# Changes to a minibinder against a Ruminococcus gnavus DUF2958 protein

The target is a DUF2958 domain-containing protein from Ruminococcus gnavus.

Target sequence: MILMTQEIKNQLLESSYYPKEEDWMETTVIVKYFYPAGAATWLITGGEEVDGDWMLFGYVTLGYEWEWGSVLLSELENFSGFAGLKIERDLYSNGASVKELVQY

Starting binder sequence: MTLSPRRESELIEYARSSPSPRRRELADALEEIMDEYAGASPRSRRARQRLLGKLDLVLLGVESSGDDRELAEAIPEIFREVARRIRRQ

Predicted complex (target, then binder):
Amino acid sequence: MILMTQEIKNQLLESSYYPKEEDWMETTVIVKYFYPAGAATWLITGGEEVDGDWMLFGYVTLGYEWEWGSVLLSELENFSGFAGLKIERDLYSNGASVKELVQY
Amino acid sequence: MTLSPRRESELIEYARSSPSPRRRELADALEEIMDEYAGASPRSRRARQRLLGKLDLVLLGVESSGDDRELAEAIPEIFREVARRIRRQ
């Protein structure tokens, strides 16, 4: 599955790396990535291009607690877990805030 | 709650002694994080967040392999402690 589409790039270019909202939980999620055989989830709110890669910023969980952090696009693309499963892009998170997606 | 310095050292030593590449990778990541927090230079917010990002994928790799119960049981403890340290700055 393609993780970085042209639409996502366009949204990242229009975003700030860190959320502009005073409450970061109200920031719109540009894209949600997830590992399908577990609870790991990346709610991306911003990013910037770095040397042919993308440094992405978002709200991240492995299934326990959530924390704001970064991730390289290449790290997500290269990850391979149990049975060769890859990280996937959620097709249904359009327009939701961080708070809305954490609640669901 | 907090991962003690002795507990951190024990986890690093345990992971590093393993023939498994994933366990050695975890040991290297933990050591890098501990060195950053023990170092004389304050790290930038981005550098701290980058370290968490690297750790997240290493932890997911260990968890998804299913082989090492001791390390897998420690994963939530490790994640919480590193995230807490990042938030303090």

Nothing here is tested at the bench: every structure and every effect on binding is a computed prediction.

## Step 1: Leu52 to Ile, Ile75 to Asn

Changing binder Leu52 to Ile and Ile75 to Asn is predicted to be deleterious. Leu52, on helix 3, rests against target Glu67, a contact the β-branched Ile does not keep. On helix 4, Ile75 only grazes target Tyr64, and the polar Asn finds no lasting partner. Binder Glu63 and Pro76 also lose hold of Tyr64, which suggests that this target loop is sensitive to nearby packing. The starting design remains the parent sequence.

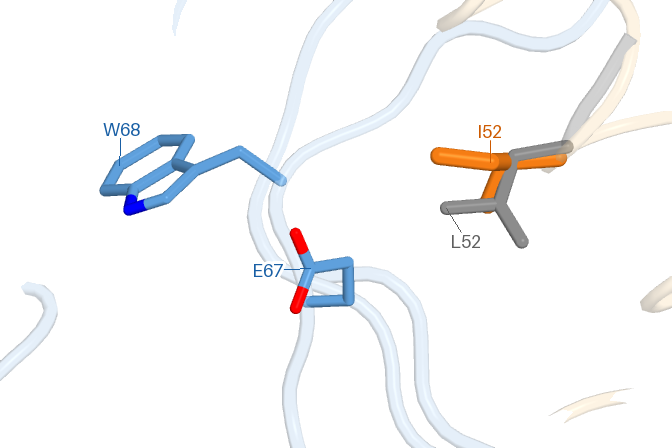
Leu52 to Ile beside target Glu67 and Trp68, with the old side chain gray, the new one orange and target residues blue. Here and below, any dashes link polar atoms that lie close in one sampled model; only those that persist from model to model count as bonds in the text.

## Step 2: Leu57 to Val, Pro76 to Gly

Binder Leu57 to Val with Pro76 to Gly is predicted to destabilize the complex severely, leaving no reliable binding mode. In the parent sequence, Leu57 lies against target Trp42 and Glu75, and Pro76 against target Tyr64. Both replacements remove nonpolar surface, and Gly may also loosen helix 4. Neither is kept.

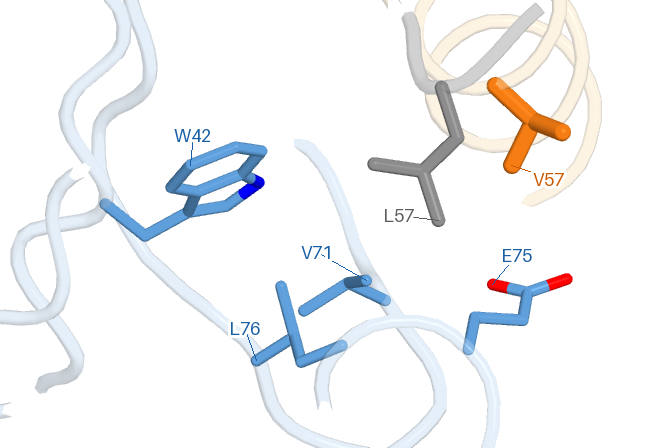
Leu57 to Val, overlaid on the earlier pose, near target Trp42, Val71 and Glu75.

## Step 3: Arg50 to Phe, Ser64 to Leu

With binder Arg50 changed to Phe and Ser64 to Leu, the predicted effect is strongly deleterious, and the binder cannot be placed with confidence. Arg50 lays its long chain across target Met55 and Leu72 and forms a salt bridge with target Glu75. Phe offers nonpolar surface but no charge. Leu may also be too bulky where Ser64 meets target Tyr35. The pair is discarded.

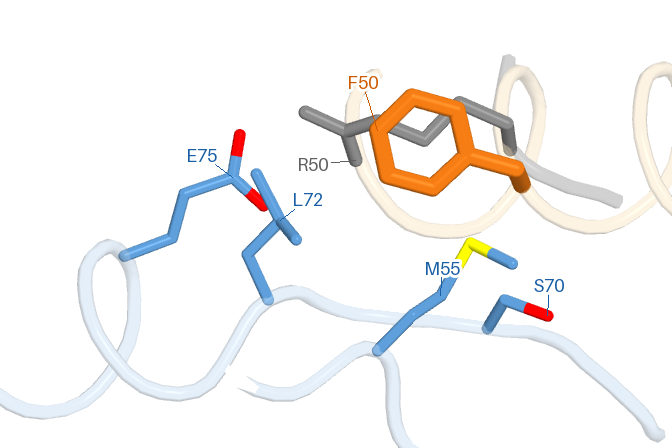
Arg50 to Phe with target Met55, Ser70, Leu72 and Glu75.

## Step 4: Arg45 to Lys, Ile75 to Leu

Binder Arg45 to Lys and Ile75 to Leu are together predicted to destabilize the complex. Lys45 packs against target Tyr18, which Arg only brushes, but Leu75 makes no stable contact. Further along helix 4, binder Pro76 leaves target Tyr64, and binder Arg80 loses its salt bridge to target Glu65. These losses seem to outweigh the gains on helix 3, and the parent sequence stands.

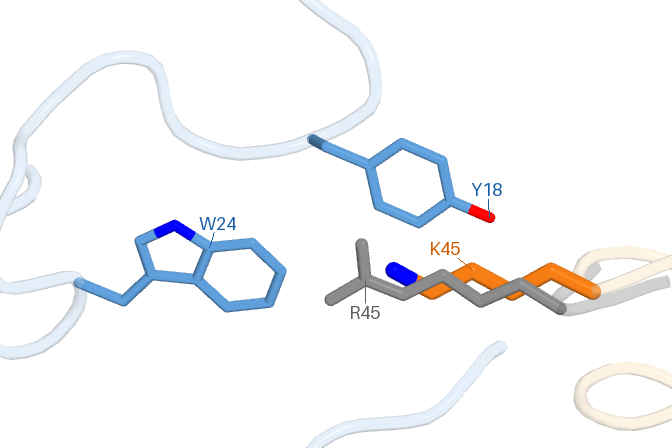
Arg45 to Lys next to target Tyr18 and Trp24.

## Step 5: Asp56 to Ile, Leu57 to Phe, Ala83 to Glu

The combination of binder Asp56 to Ile, Leu57 to Phe and Ala83 to Glu is predicted to be highly deleterious, with no dependable pose. Asp56 sits at the fringe of target Val60 and Leu62, so a nonpolar replacement is chemically plausible. However, Phe57 may crowd target Trp42, and Glu83 puts a negative charge where Ala touches target Glu67. The causes cannot be separated, and all are dropped.

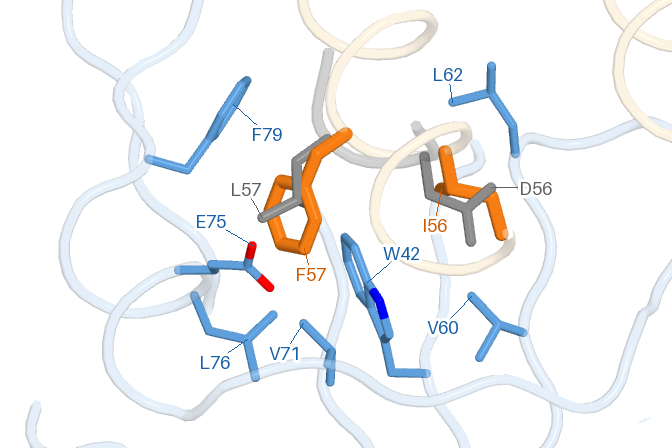
Leu57 to Phe and Asp56 to Ile among target Trp42, Val60, Leu62 and Glu75.

## Step 6: Gly53 to Lys, Glu63 to Lys

Placing Lys at both binder Gly53 and Glu63 is predicted to destabilize the complex greatly, and no convincing pose emerges. Gly53 lightly touches target Ser70 and Glu75, and its lack of a side chain may let helix 3 lie close to the target's strands. Lys63 replaces a Glu that hydrogen bonds to target Tyr64. The parent sequence is retained.

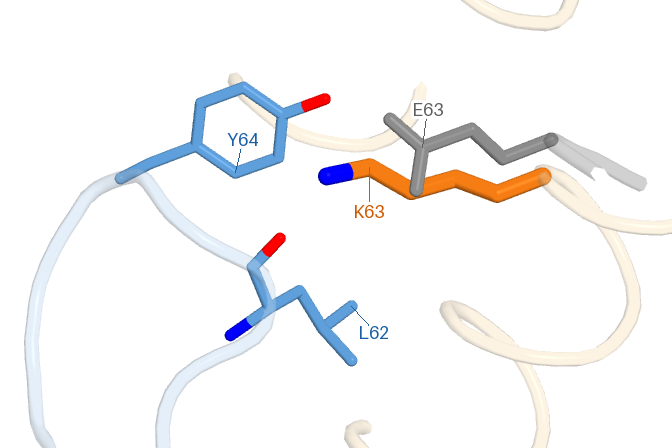
Glu63 to Lys, overlaid on the earlier pose, with target Leu62 and Tyr64.

## Step 7: Gly61 to Ser, Phe79 to His

Binder Gly61 to Ser with Phe79 to His is predicted to be beneficial. Binder Phe79 packs against target Leu62, Glu65 and Glu67, whereas His both packs against target Tyr64 and hydrogen bonds to it. A polar ring may suit this partly acidic loop. Ser61, like Gly, only skims the target's own Phe79, though it could steady the helix.

Binder Leu60 gains target Trp42, while binder Arg22 and Glu63 lose hydrogen bonds and Leu59 slips from target Leu62. Both changes enter the parent sequence.

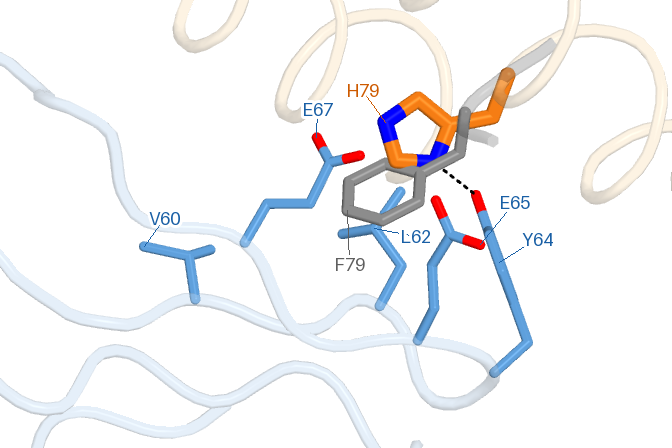
Phe79 to His near target Leu62, Tyr64, Glu65 and Glu67.

## Step 8: Gln49 to Glu, Leu59 to Ile, Ser64 to Asp

Changing binder Gln49 to Glu, Leu59 to Ile and Ser64 to Asp is predicted to be neutral. Glu49 keeps Gln's contacts with target Tyr18 and Phe57 and still hydrogen bonds to target Ser70. Ile59 reaches target Leu62, and Asp64 adds hydrogen bonds to target Tyr35 and the backbone of Phe82. Against this, binder Leu60 loses target Trp42, and binder Arg50 its backbone bond to Ser70. The cost of stripping water from new carboxylates may also offset the gains. Nothing is carried forward.

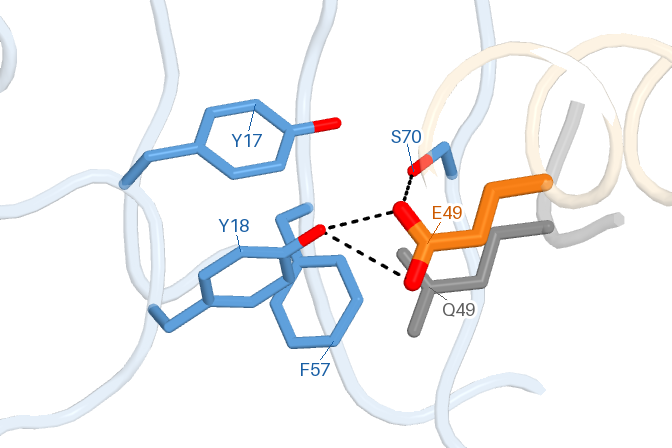
Gln49 to Glu with target Tyr17, Tyr18, Phe57 and Ser70.

## Step 9: Pro76 to Thr, Arg80 to Phe, Arg87 to Met

On binder helix 4, Pro76 to Thr, Arg80 to Phe and Arg87 to Met are jointly predicted to be deleterious. Thr lacks Pro's packing against target Tyr64, and uncharged Met cannot replace the salt bridge to target Glu67. Position 80 has no persistent contact before or after. Binder His79 also lets go of Tyr64, so the helix appears to lose its hold on the loop. The set is rejected.

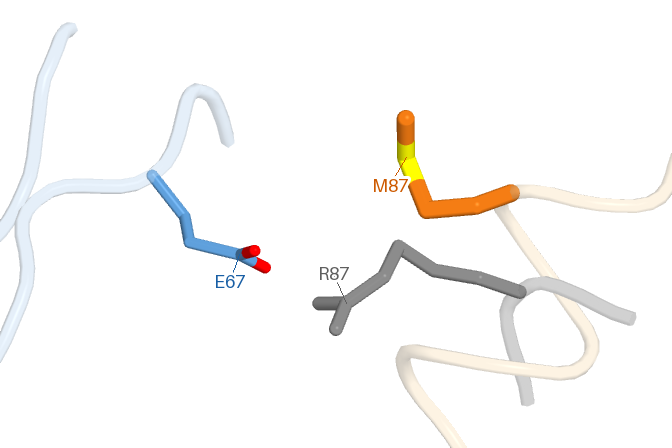
Arg87 to Met beside target Glu67.

## Step 10: Gly53 to Lys, Arg87 to Tyr

Binder Gly53 to Lys, now paired with Arg87 to Tyr, is predicted to be very deleterious, giving no trustworthy pose. Tyr cannot form Arg's salt bridge with target Glu67, but the previous step loses that bridge with a milder result. Suspicion therefore falls on Lys53, shared with step 6, which may not fit beside target Ser70. The parent sequence is unchanged.

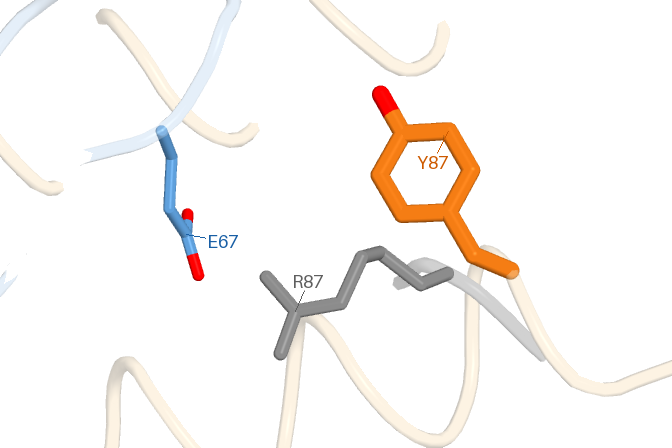
Arg87 to Tyr, overlaid on the earlier pose, beside target Glu67.

## Step 11: Gly53 to Trp, His79 to Lys

A large destabilization is predicted for binder Gly53 to Trp with His79 to Lys, and the binder again has no confident placement. Lys removes the ring that packs against and hydrogen bonds to target Tyr64. Trp53 is uncharged, so its appearance in another such result hints that bulk is the problem at this position, although Gly53 is never changed alone. Both are set aside.

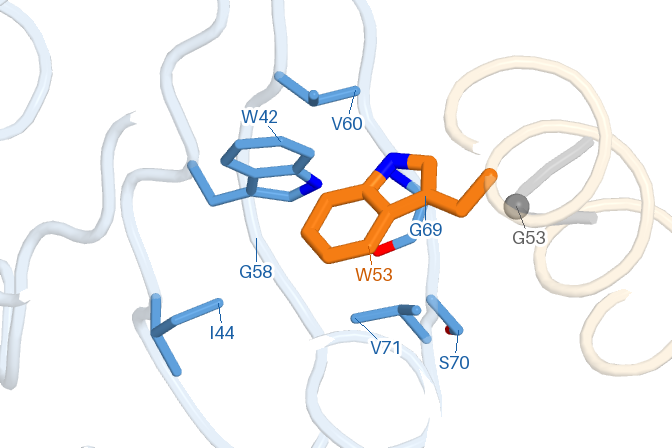
Gly53 to Trp among target Trp42, Val60, Gly69 and Ser70.

## Step 12: Glu63 to Tyr, Arg87 to Asn

Binder Glu63 to Tyr with Arg87 to Asn is predicted to be roughly neutral. Glu63 only grazes target Leu62, whereas Tyr packs against target Tyr64. Asn87 gives up the salt bridge to target Glu67, but binder Arg80 forms one with target Glu65. Binder Gln49 and Arg50 lose their backbone bonds to target Ser70. Gains and losses appear to cancel, so the parent sequence stays.

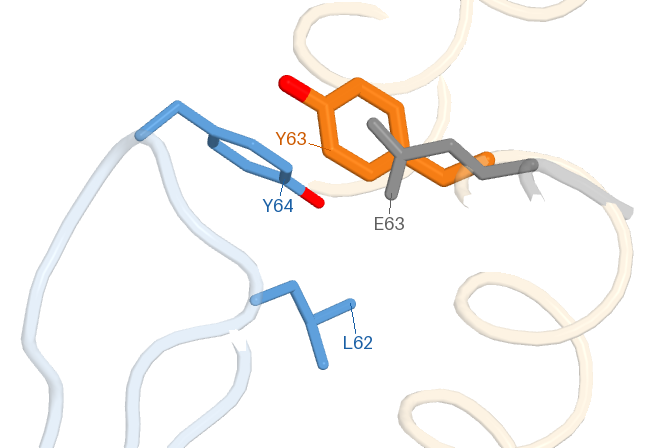
Glu63 to Tyr with target Leu62 and Tyr64.

## Step 13: Arg46 to Trp, Lys54 to Ala, Ile75 to Leu

Together, binder Arg46 to Trp, Lys54 to Ala and Ile75 to Leu are predicted to destabilize the complex markedly. Arg46 packs against target Tyr17 and pairs with target Glu48. Trp does neither, settling instead on target Val50, Met55 and Leu72, while binder Gln49 loses target Phe57. Positions 54 and 75 stay marginal, though Ala removes a positive charge near target Glu75. The new nonpolar packing seems a poor exchange for the salt bridge, and nothing is kept.

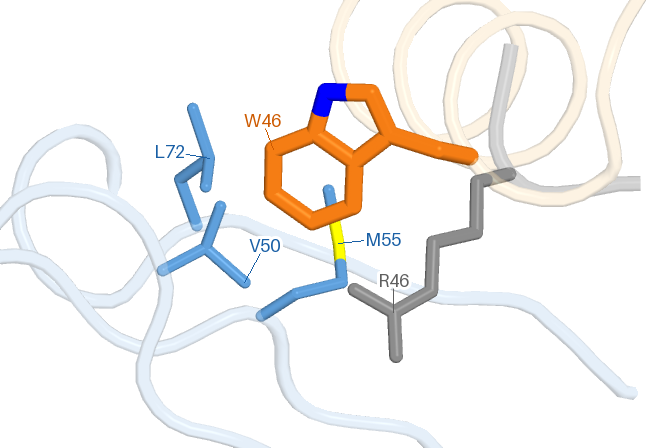
Arg46 to Trp, with the old binder overlaid on the new pose, near target Val50, Met55 and Leu72.

## Step 14: Leu59 to Ile, Glu63 to Met, Ser64 to Ala

Binder Leu59 to Ile, Glu63 to Met and Ser64 to Ala are predicted to stabilize the complex. Ile59 packs against target Leu62, and Met63 against both Leu62 and Tyr64, where the old side chains make only glancing contact. Ala64 keeps target Tyr35, adds target Phe79 and forms a backbone-to-backbone hydrogen bond with target Phe82. A more nonpolar end of helix 3 probably suits these hydrophobic loop residues. No single change can be credited, and all join the parent sequence.

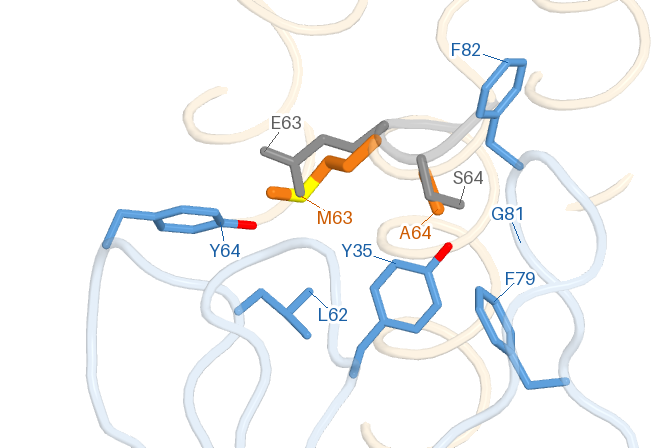
Ser64 to Ala and Glu63 to Met with target Tyr35, Leu62, Tyr64, Phe79 and Phe82.

## Step 15: Arg45 to Leu, Leu57 to Ile, His79 to Val

For binder Arg45 to Leu, Leu57 to Ile and His79 to Val, the prediction is strongly deleterious, without a credible pose. In the parent sequence, Arg45 packs against target Tyr18, Leu57 against target Glu75, and His79 against target Leu62 and Tyr64. Val cannot supply His's hydrogen bond to Tyr64, and both Val and Ile are β-branched, which helices tend to disfavor. None is adopted.

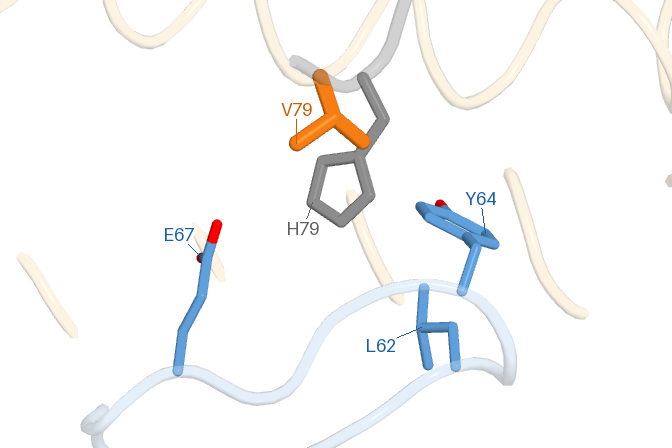
His79 to Val, overlaid on the earlier pose, near target Leu62, Tyr64 and Glu67.

## Step 16: Pro76 to Phe, His79 to Asn, Arg80 to Leu

Changing binder Pro76 to Phe, His79 to Asn and Arg80 to Leu is predicted to destabilize the complex substantially. Phe76 still touches target Tyr64, and Leu80 packs against target Glu65. Asn79, however, keeps none of His's contacts, and binder Met63 comes away from target Leu62 and Tyr64. Polarity alone seems insufficient at position 79, where the ring may support neighboring packing. The parent sequence holds.

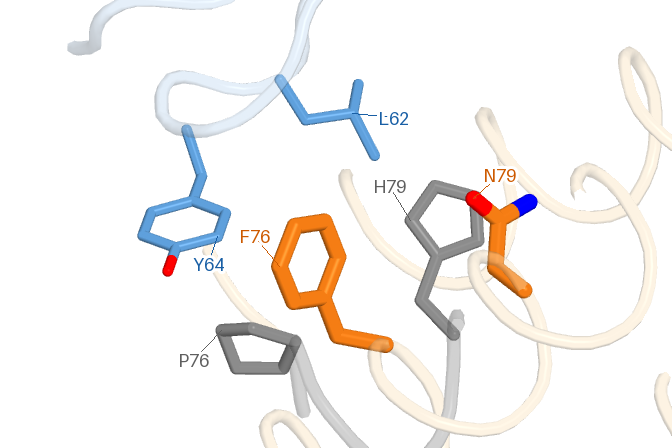
Pro76 to Phe and His79 to Asn with target Leu62 and Tyr64.

## Step 17: Arg46 to Glu, Ala64 to Ser

Binder Arg46 to Glu with Ala64 to Ser is predicted to be sharply deleterious. Glu46 touches target Tyr18 but loses target Tyr17 and the salt bridge to target Glu48, which it would now tend to repel. Ser64 retains target Tyr35 but loses target Phe79 and the backbone bond to Phe82. Both ends of the helix 3 contact surface appear weakened, and the pair is dropped.

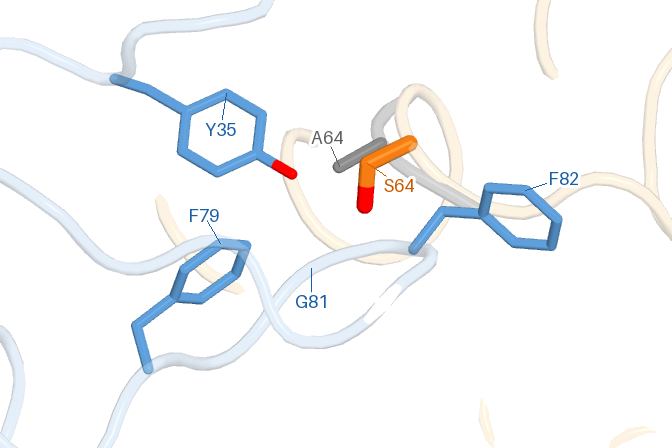
Ala64 to Ser with target Tyr35, Phe79, Gly81 and Phe82.

## Step 18: Gln49 to Glu, Ser65 to Ala

Binder Gln49 to Glu with Ser65 to Ala is predicted to be beneficial. Glu49 reproduces Gln's packing against target Tyr18 and Phe57, its hydrogen bond to Tyr18 and its backbone bond to target Ser70. Ala65, like Ser, only brushes target Phe82, and binder Arg80 gains packing against target Glu65. The contacts do little to explain the improvement, and Glu49 also appears in the neutral step 8. Both changes are kept.

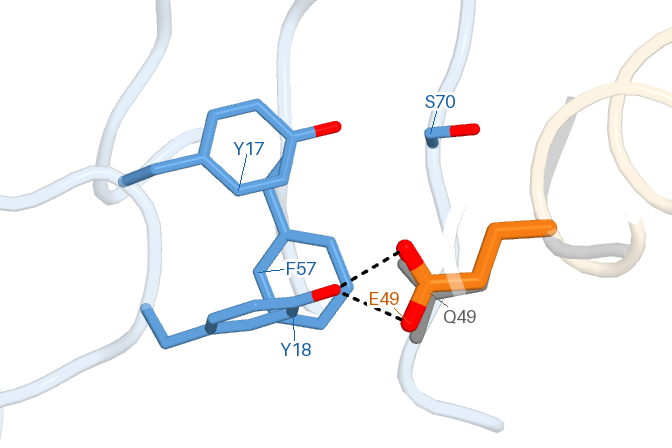
Gln49 to Glu beside target Tyr17, Tyr18, Phe57 and Ser70.

## The resulting design

The best design overall combines the changes from steps 7, 14 and 18. It is predicted to bind far better than the starting design, with a confidently modelled interface.

Final binder sequence: MTLSPRRESELIEYARSSPSPRRRELADALEEIMDEYAGASPRSRRARERLLGKLDLVILSVMAAGDDRELAEAIPEIHREVARRIRRQ

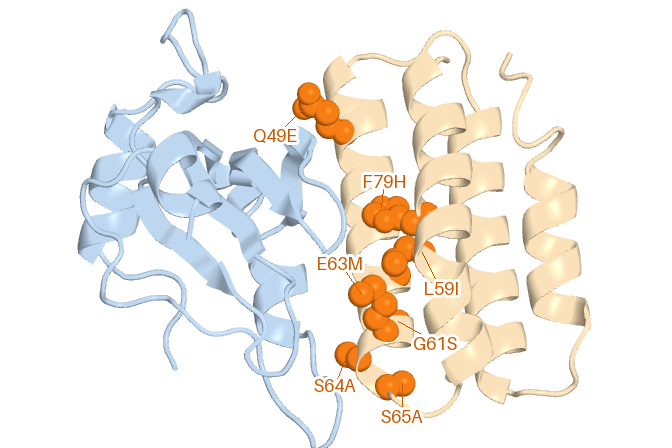
The final complex, with the target pale blue, the binder pale orange and side chains that differ from the start as orange spheres.

## What this target wants from a binder

The predictions favor an interface carried mainly by binder helix 3, although each preference is inferred from changes made in groups. At one end, they favor Arg46 and Arg50, whose long chains pack against the target while pairing with its Glu48 and Glu75. Between them, Glu or Gln at binder position 49 packs against target Tyr18 and Phe57 and hydrogen bonds to Tyr18.

Further along, the favored side chains are nonpolar. Binder Leu57 and Leu60 cover the patch around target Trp42 and Phe79, Ile59 and Met63 meet target Leu62, and a small Ala64 fits against target Tyr35 while bonding to the backbone of Phe82. On helix 4, the predictions favor Pro76 and the hydrogen-bonding ring of His79 against target Tyr64. Binder Arg80 and Arg87 complement target Glu65 and Glu67, though Arg87 can be lost in a neutral variant.

The predictions argue against bulk at binder Gly53, removing the positive charge at 46 or 50, and replacing Leu57, Ile75, Pro76 or His79 with the alternatives tried. They also caution that a new contact may bring no gain when established ones are lost with it.